The target is the anti-sigma B factor RsbW from an unclassified member of the Actinomycetota, and the sequence used here may be just one domain of the protein.

Target sequence: MDDYVKIDIPAKAEFVSLGRLALSGLLRSRGGYSEDALDDLKLALTEACSNSVRHAYDHDEGQVHLEFTVHSDRVTLLIRDEGGGFHEEDDDCPECRGFDGLHLAEGGMGMSIIRAVVDGFDLQKPNGGGTVLILTKHRDL

The site is mostly helical and offers a mix of acidic, basic and hydrophobic side chains. The binder is a nanobody, numbered sequentially along its chain and not by an antibody scheme.

Starting binder sequence: QVQLQESGGGLVQAGGSLRLSCAVSGITIIARIRYWYRQAPGKQRELVAIITYGGRTFYADSAKGRFTISRDNTKNTVYLQMDNLKPEDTAVYYCNAIVDDLEYWGQGTQVTVSS

The two are predicted to dock like this:
């Protein structure tokens, strides 16, 4: 029997911790994942969400949609952002303050980190904008 | 309270080296994922390096080949060895850790590379 959690968080660095807490709690309650596997999933989630935080919407805050599905032999993370308008505070904003380090994580390491720590990787770019990232990690216990 | 403290910053000539340290206090468990970030004047904070509990490392392109992240789990401390420093490396360097899914930051240490 698959377990499923859906959570929408604001596209802000401080709310990525909520996503990690939900993922960690779900997987620890089911068992089957070592601490190293949990670390990999948390790292992947953090990097995936930082793409959405980096492309934050204008003054209307966007959301990141998370879906965690725990199968008998693996977990699937779906991370979707909606995309939006331009944001002048992209990489070149000298006056951007208040962003945590997750905003800056996109600068050098993003998708290569994610690909290195998960077993399955699928990136989709729907016609209306945004991204859908689907990640899979097999249980290791 | 969980606290992170960076040390080892300072002024160094181009081509020189520095070793930064970041100790975690206020907990007895090992912080499993450790990060170094930096922020140059007028720029956004950028990720420099990551090390996992198991010792896998990831580096930003600007750091590859010159910087080495390492950890000593007996001291709950992470290090950043910075070699062949360039003026472009001038920044405040911050350590960061995730402990029980919560993110913690140090106060930062200034690194200044003069030509």
């Amino acid at each position: 029997m698959d377990d499923y959690v859906k959570i929408d968080i604001p596209a802000k660095a401080e709310f990525v911790s909520l996503g990690r807490l939900a993922l960690s709690g779900l997987l620890r309650s089911r068992g089957g994942y070592s601490e190293d596997a949990l670390d990999d999933l948390k790292l992947a989630l953090t990097e995936a969400c930082s793409n959405s935080v980096r492309h934050a919407y204008d003054h209307d805050e966007g959301q990141v949609h998370l879906e965690f599905t725990v199968h008998s032999d693996r977990v699937t993370l779906l991370i979707r952002d909606e995309g939006g308008g331009f944001h002048e505070e992209d990489d070149d904003c000298p006056e951007c303050r208040g962003f945590d380090g997750l905003h800056l994580a996109e600068g050098g390491m993003g998708m290569s980190i994610i690909r290195a720590v998960v077993d399955g990787f699928d990136l989709q770019k729907p016609n209306g904008g945004g991204t859908v990232l689907i990640l899979t990690k097999h249980r290791d216990l | 309270q969980v606290q992170l403290q960076e040390s080892g910053g300072g002024l160094v000539q181009a081509g020189g080296s520095l070793r930064l340290s970041c100790a975690v206090s206020g907990i007895t468990i090992i912080a499993r994922i450790r990060y170094w970030y930096r922020q140059a004047p007028g720029k956004q904070r950028e990720l420099v390096a990551i090390i996992t509990y198991g010792g896998r490392t990831f580096y930003a392109d600007s750091a590859k080949g010159r910087f080495t992240i390492s950890r000593d789990n007996t001291k709950n401390t992470v290090y950043l060895q910075m070699d062949n420093l360039k003026p472009e490396d001038t920044a405040v360097y911050y350590c960061n850790a995730i402990v029980d899914d919560l993110e913690y930051w140090g106060q930062g240490t200034q690194v200044t590379v003069s030509s």

In the starting complex, the binder's CDR1 meets target E35, D36, D39 and L43. Its CDR2 lies against target D40, L43, M109, I113 and A116, while CDR3 reaches target R20, L21, S24 and K42. All structures and binding outcomes here are computer predictions, not measurements. Edits are always to the binder, and each variant is compared with the parent sequence, the best design up to that point.

## Variant 1: I98Y/D101L

Both edits fall in CDR3. I98 packs against target R20. D101 touches target R20 and L21, hydrogen-bonds to S24 and forms a salt bridge with K42.

The variant is expected to be a much weaker binder, and no reliable pose emerges. A bulkier ring at 98 or a poorly suited leucine at 101 could be responsible, but the two cannot be separated.

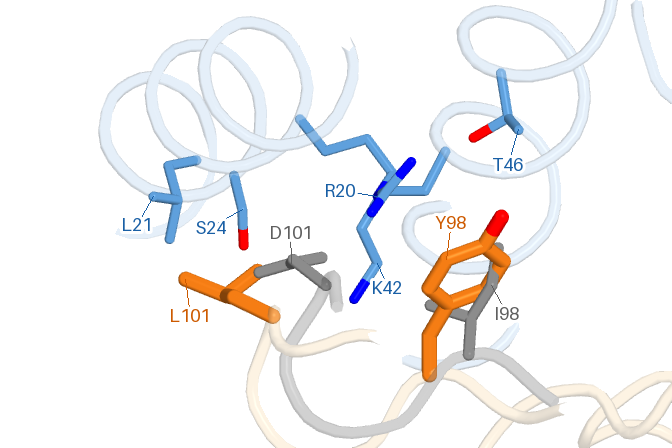
I98Y/D101L near target R20, L21, S24 and K42, with old side chains in gray, new ones in orange and target residues in blue. Here and below, any dashes link polar atoms that lie close in one sampled model; only those that persist from model to model count as bonds in the text.

## Variant 2: R32Y/I50R

R32, in CDR1, rests on target E35 and forms salt bridges with D36 and D39. I50, in CDR2, packs against target L43, M109 and I113.

Predicted binding is far weaker, again without a trustworthy pose. Plausibly both edits are mismatches, since one removes a positive charge from an acidic patch and the other brings a charge to a hydrophobic one.

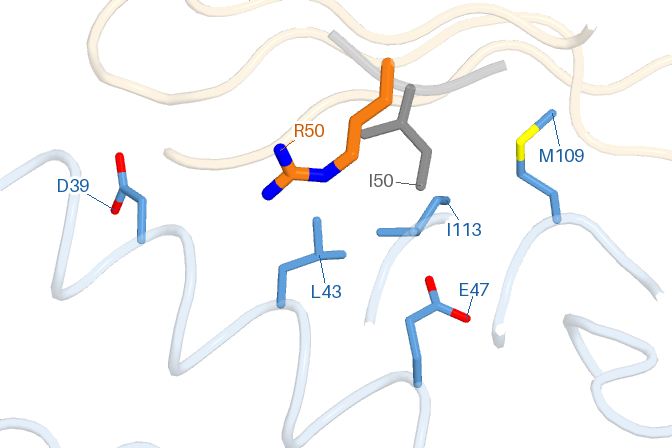
I50R with target D39, L43, E47, M109 and I113.

## Variant 3: R32S/D101E

This variant shortens R32, the partner of target D36 and D39, and lengthens D101, the partner of target K42.

The pair is predicted to destabilize the complex. The pose shifts, S32 only grazes target D39, and binder Y53 settles against E35 and D39. E101 keeps the bonds to target S24 and K42, so the lost arginine is the likelier cause.

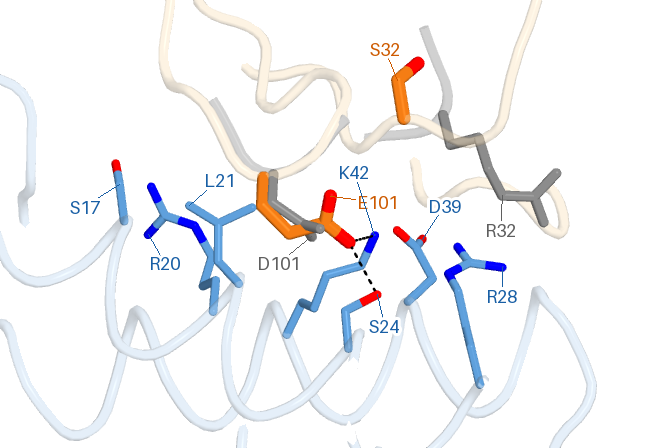
R32S/D101E with target R20, S24, D39 and K42.

## Variant 4: R32I/Y59I

Isoleucine replaces both R32, at the target's acidic patch, and Y59, a CDR2 residue that only brushes target M109.

A much weaker binder is expected. I32 makes no lasting contact, while I59 stays as marginal as the tyrosine. The likely cost is the lost charge pairing at 32, though an effect of 59 cannot be excluded.

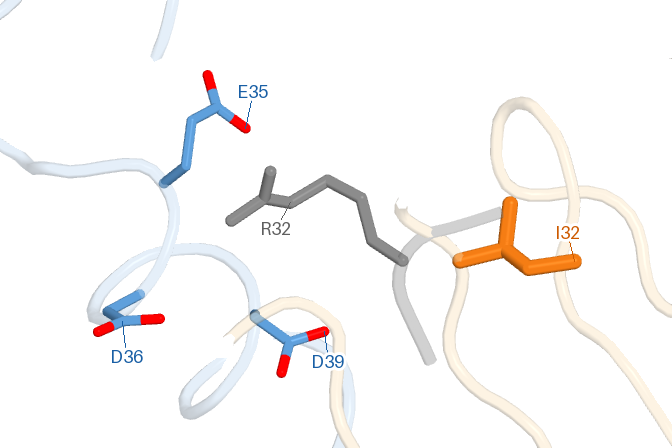
R32I with target E35, D36 and D39.

## Variant 5: I33Q/Y35W

In CDR1, I33 packs against target D39 and Y35 against target L43.

Predicted binding is weaker. Q33 adds a hydrogen bond to the backbone of target D39, and W35 still meets L43. However, binder R32 trades its salt bridge with target D36 for one with E35, and binder I50 loses L43. The larger side chains may disturb their neighbors more than the new bond repays.

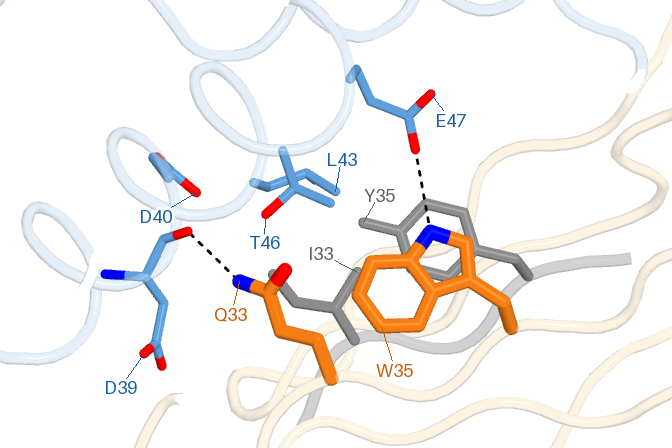
I33Q/Y35W with target D39, D40 and L43.

## Variant 6: Y35L/D101G

Y35 gives up its ring beside target L43, and D101 gives up the side chain that bonds to target S24 and K42.

These edits are predicted to destabilize the complex severely, leaving no dependable pose. Leucine may fill the space at L43 poorly, or glycine may make CDR3 too flexible.

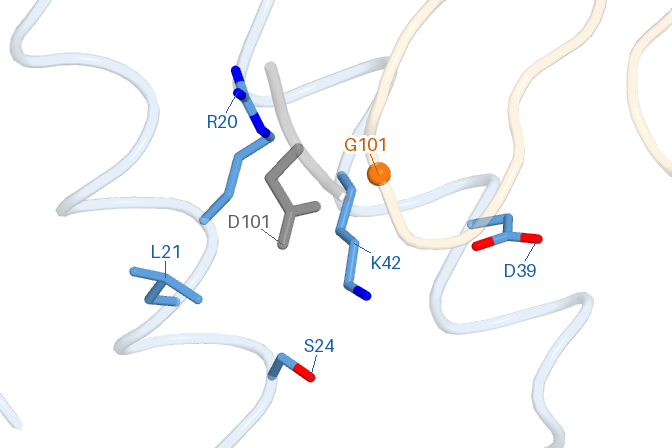
D101G with target R20, L21, S24 and K42.

## Variant 7: I29Y/R56K

I29, in CDR1, has no persistent contact with the target. R56, in CDR2, forms a salt bridge with target D40.

This variant is expected to be a stronger binder, and it becomes the parent sequence. Y29 also stays off the target, while K56 keeps the bridge to D40 despite lying near the like charge of target K137. The contacts do not explain the gain, and neither edit can be credited alone.

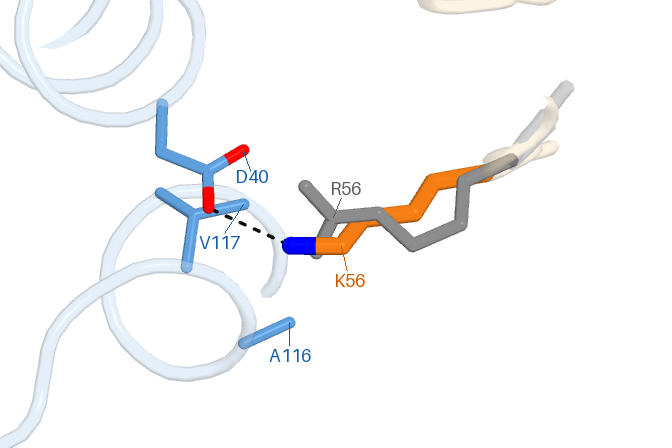
R56K with target D40, A116 and V117.

## Variant 8: R32Y/L102A

R32 still pairs with target D36 and D39 in the new parent. L102, in CDR3, only skims target S17 and R20.

Predicted binding is much weaker. Y32 makes little contact with target D39, and A102 little with R20. Binder Y53 gains contacts with target E35 and D39, but neutral residues are probably a poor substitute for arginine among these carboxylates.

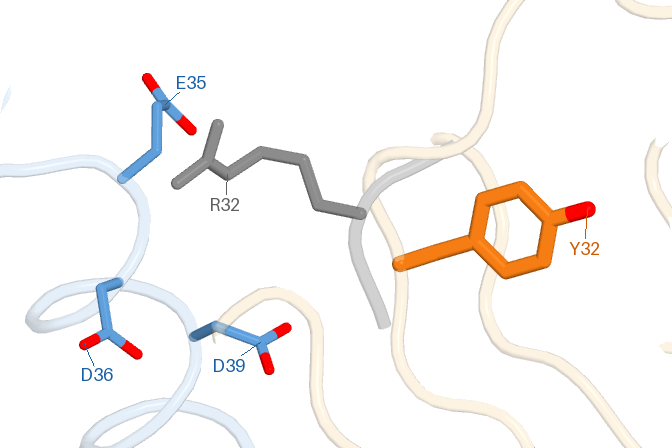
R32Y with target E35, D36 and D39.

## Variant 9: I98Q/D101S

Neutral polar residues replace I98, which lies on target R20, and D101, which bonds to target S24 and K42.

Predicted binding is essentially unchanged, and the parent is retained. Q98 still packs on target R20. S101 loses the S24 and K42 bonds but keeps a backbone hydrogen bond to R20 and packing on R20 and L21. Binder E103 gains a salt bridge with R20, which may compensate. The charge at 101 appears dispensable here.

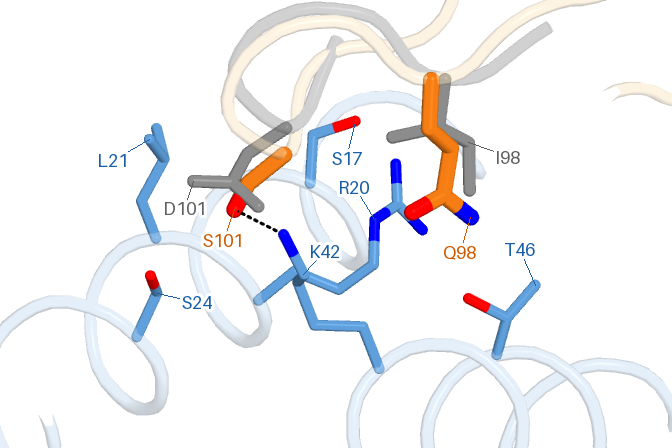
I98Q/D101S with target R20, L21, S24 and K42.

## Variant 10: R32T/D101T

Threonine replaces R32, opposite target D36 and D39, and D101, opposite target K42.

The result is expected to be a weaker binder. T32 hardly reaches target D39, and binder Y35 loses L43. A new salt bridge between binder D100 and target R28 does not make up the difference. T101 keeps the same contacts as the tolerated serine, which again points to position 32.

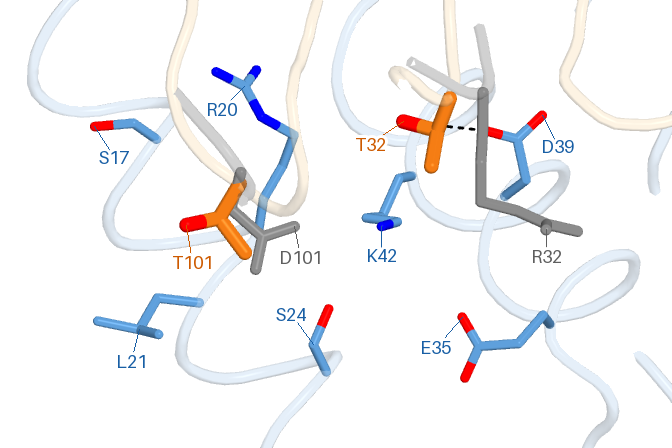
R32T/D101T with target R20, L21, E35, D39 and K42.

## Variant 11: I33E/D101N

In this parent, I33 packs against target D39 and L43. D101 carries the charge that pairs with target K42.

The edits are predicted to destabilize the complex greatly. N101 still hydrogen-bonds to target K42 and holds R20 and L21. E33, however, loses L43 and places a carboxylate beside target D39, so repulsion is the probable explanation.

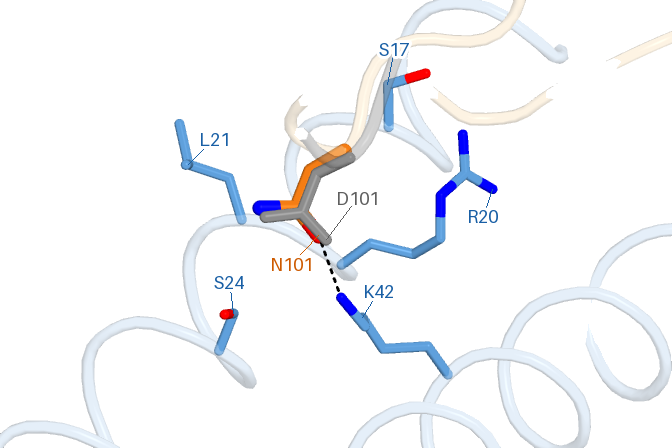
D101N with target R20, L21, S24 and K42.

## Variant 12: F58I/I98D

The ring of F58, in CDR2, covers target I113, A116 and V117, while I98 rests on target R20.

Predicted binding is far weaker. The pose moves, and I58 contacts target M109, I113 and A116 but not V117. D98 forms no steady contact, even though R20 offers an opposite charge. Lost packing at either position could account for the drop.

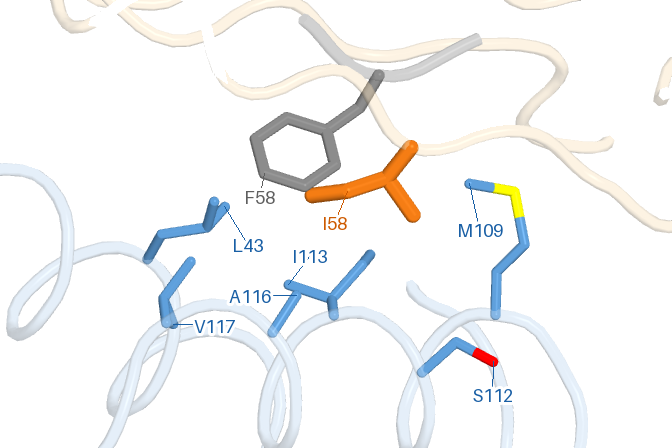
F58I with target M109, I113, A116 and V117.

## Variant 13: F58I/Y59L

F58 again loses its ring over target I113, A116 and V117, this time alongside an edit to Y59, at the fringe of target M109.

This too is expected to be a much weaker binder. I58 holds only target I113, L59 remains peripheral, and binder D101 loses its grip on target R20. With F58I common to this variant and the previous one, the broad aromatic face probably matters.

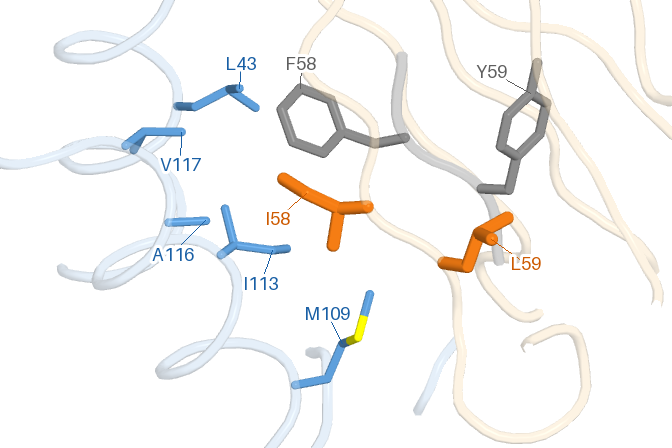
F58I/Y59L with target M109, I113, A116 and V117.

## Variant 14: I98V/D101Y

I98, on target R20, becomes smaller, and D101, bonded to target S24 and K42, becomes a large aromatic residue.

The variant is expected to bind about as well as the parent, which stays in place. V98 makes only slight contact with target R20, but Y101 packs on S17, R20 and L21 and keeps the backbone hydrogen bond to R20. Binder D100 gains bonds to target R28 and K42. These gains may offset the lost polar contacts.

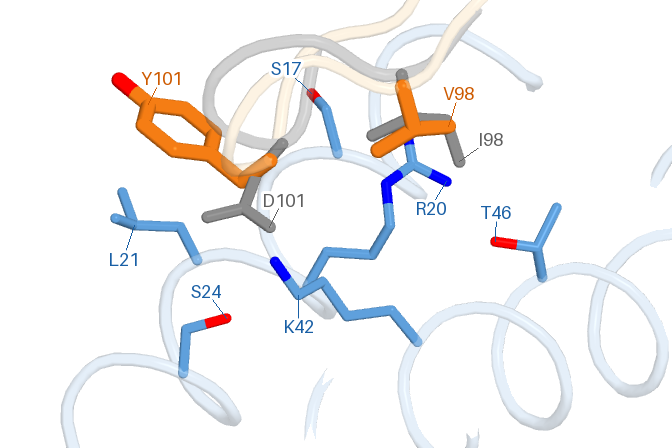
I98V/D101Y with target S17, R20, L21 and K42.

## Variant 15: R32M/F58L

Methionine replaces R32 at target E35, D36 and D39, and leucine replaces F58 at target I113, A116 and V117.

A large destabilization of the complex is predicted. The pose shifts, M32 scarcely meets target D39, and L58 misses V117. Methionine has reach without charge and leucine is hydrophobic without a ring, so both edits may contribute.

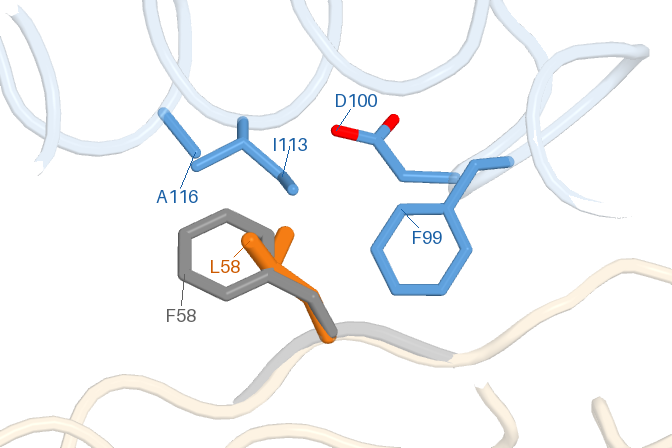
F58L, with the old binder overlaid on the new pose, near target F99, D100, I113 and A116.

## Variant 16: R34V/Y53G

R34, in CDR1, makes no sustained contact with the target. Y53, in CDR2, lightly touches target D36 and D39.

Predicted binding is stronger, and this variant becomes the parent sequence. V34 remains off the target, G53 forms a backbone hydrogen bond to target D39, and binder E103 gains a salt bridge with target R20. Removing the ring may let the loop sit closer, although an indirect effect of R34V is also possible.

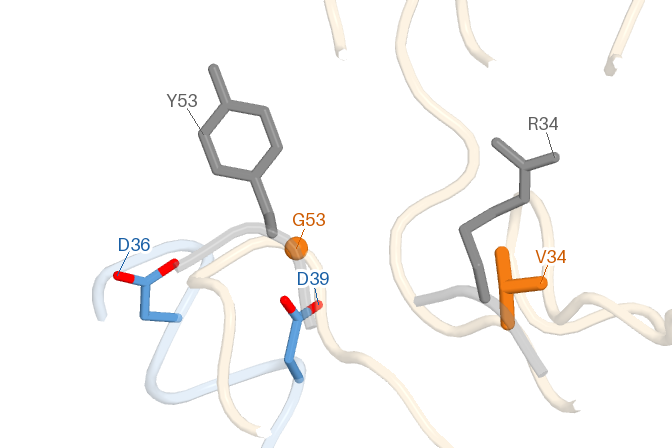
R34V/Y53G with target D36 and D39.

## Variant 17: Y35R/I98Q

Y35 packs against target L43, and I98 against target R20.

The variant is expected to be a weaker binder. R35 forms a salt bridge with target E47 but no longer packs on L43, while Q98 keeps R20. Because I98Q was tolerated in variant 9, suspicion falls on position 35, where the ion pair seems a poor exchange for aromatic packing.

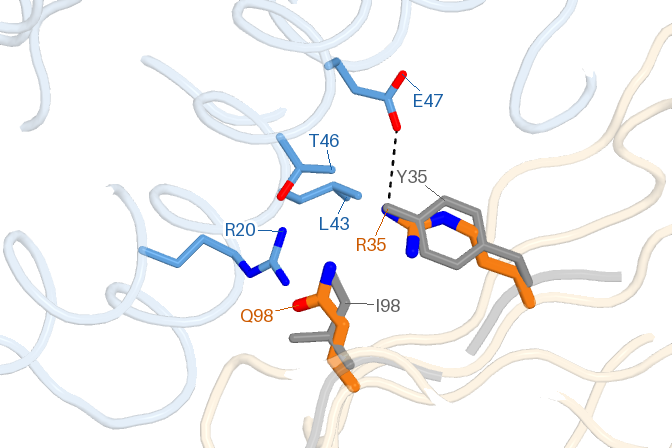
Y35R/I98Q with target R20, L43 and E47.

## The resulting design

The best design is variant 16, which carries I29Y/R34V/Y53G/R56K. Its interface is modelled with confidence, and its predicted binding is much stronger than that of the starting nanobody.

Final binder sequence: QVQLQESGGGLVQAGGSLRLSCAVSGITYIARIVYWYRQAPGKQRELVAIITGGGKTFYADSAKGRFTISRDNTKNTVYLQMDNLKPEDTAVYYCNAIVDDLEYWGQGTQVTVSS

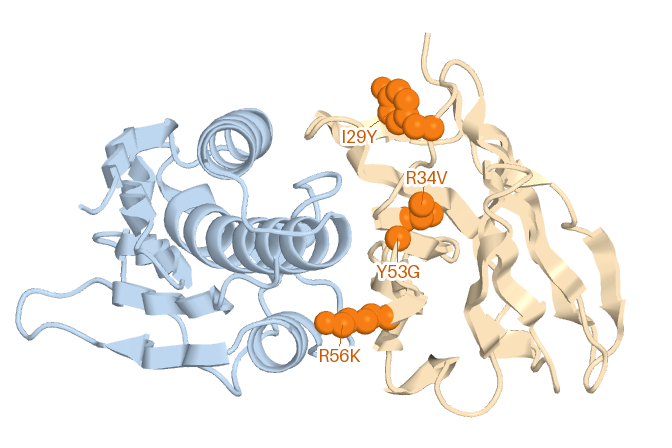
The final complex, with the target in pale blue, the binder in pale orange and side chains that differ from the start as orange spheres.

At the target's acidic patch, the predictions favor a long, positive side chain at binder 32, since every variant lacking that arginine fares worse. They also favor lysine at 56 opposite target D40 and glycine at 53 beside target D39, though each arrived with a second edit.

On the hydrophobic surface, the predictions favor binder Y35 and I50 against target L43, and the ring of F58 across L43, I113, A116 and V117. Framework L47 adds packing on target M109.

CDR3 appears more adaptable. The favored arrangement surrounds target R20 with packing from binder 98, a backbone hydrogen bond from 101 and a salt bridge from E103. Aspartate, serine and tyrosine can each serve at 101, given a suitable residue at 98.

The predictions argue against neutral residues at binder 32, an acid at 33 beside target D39, positive charges at 35 or 50, and aliphatic replacements for the ring at 58.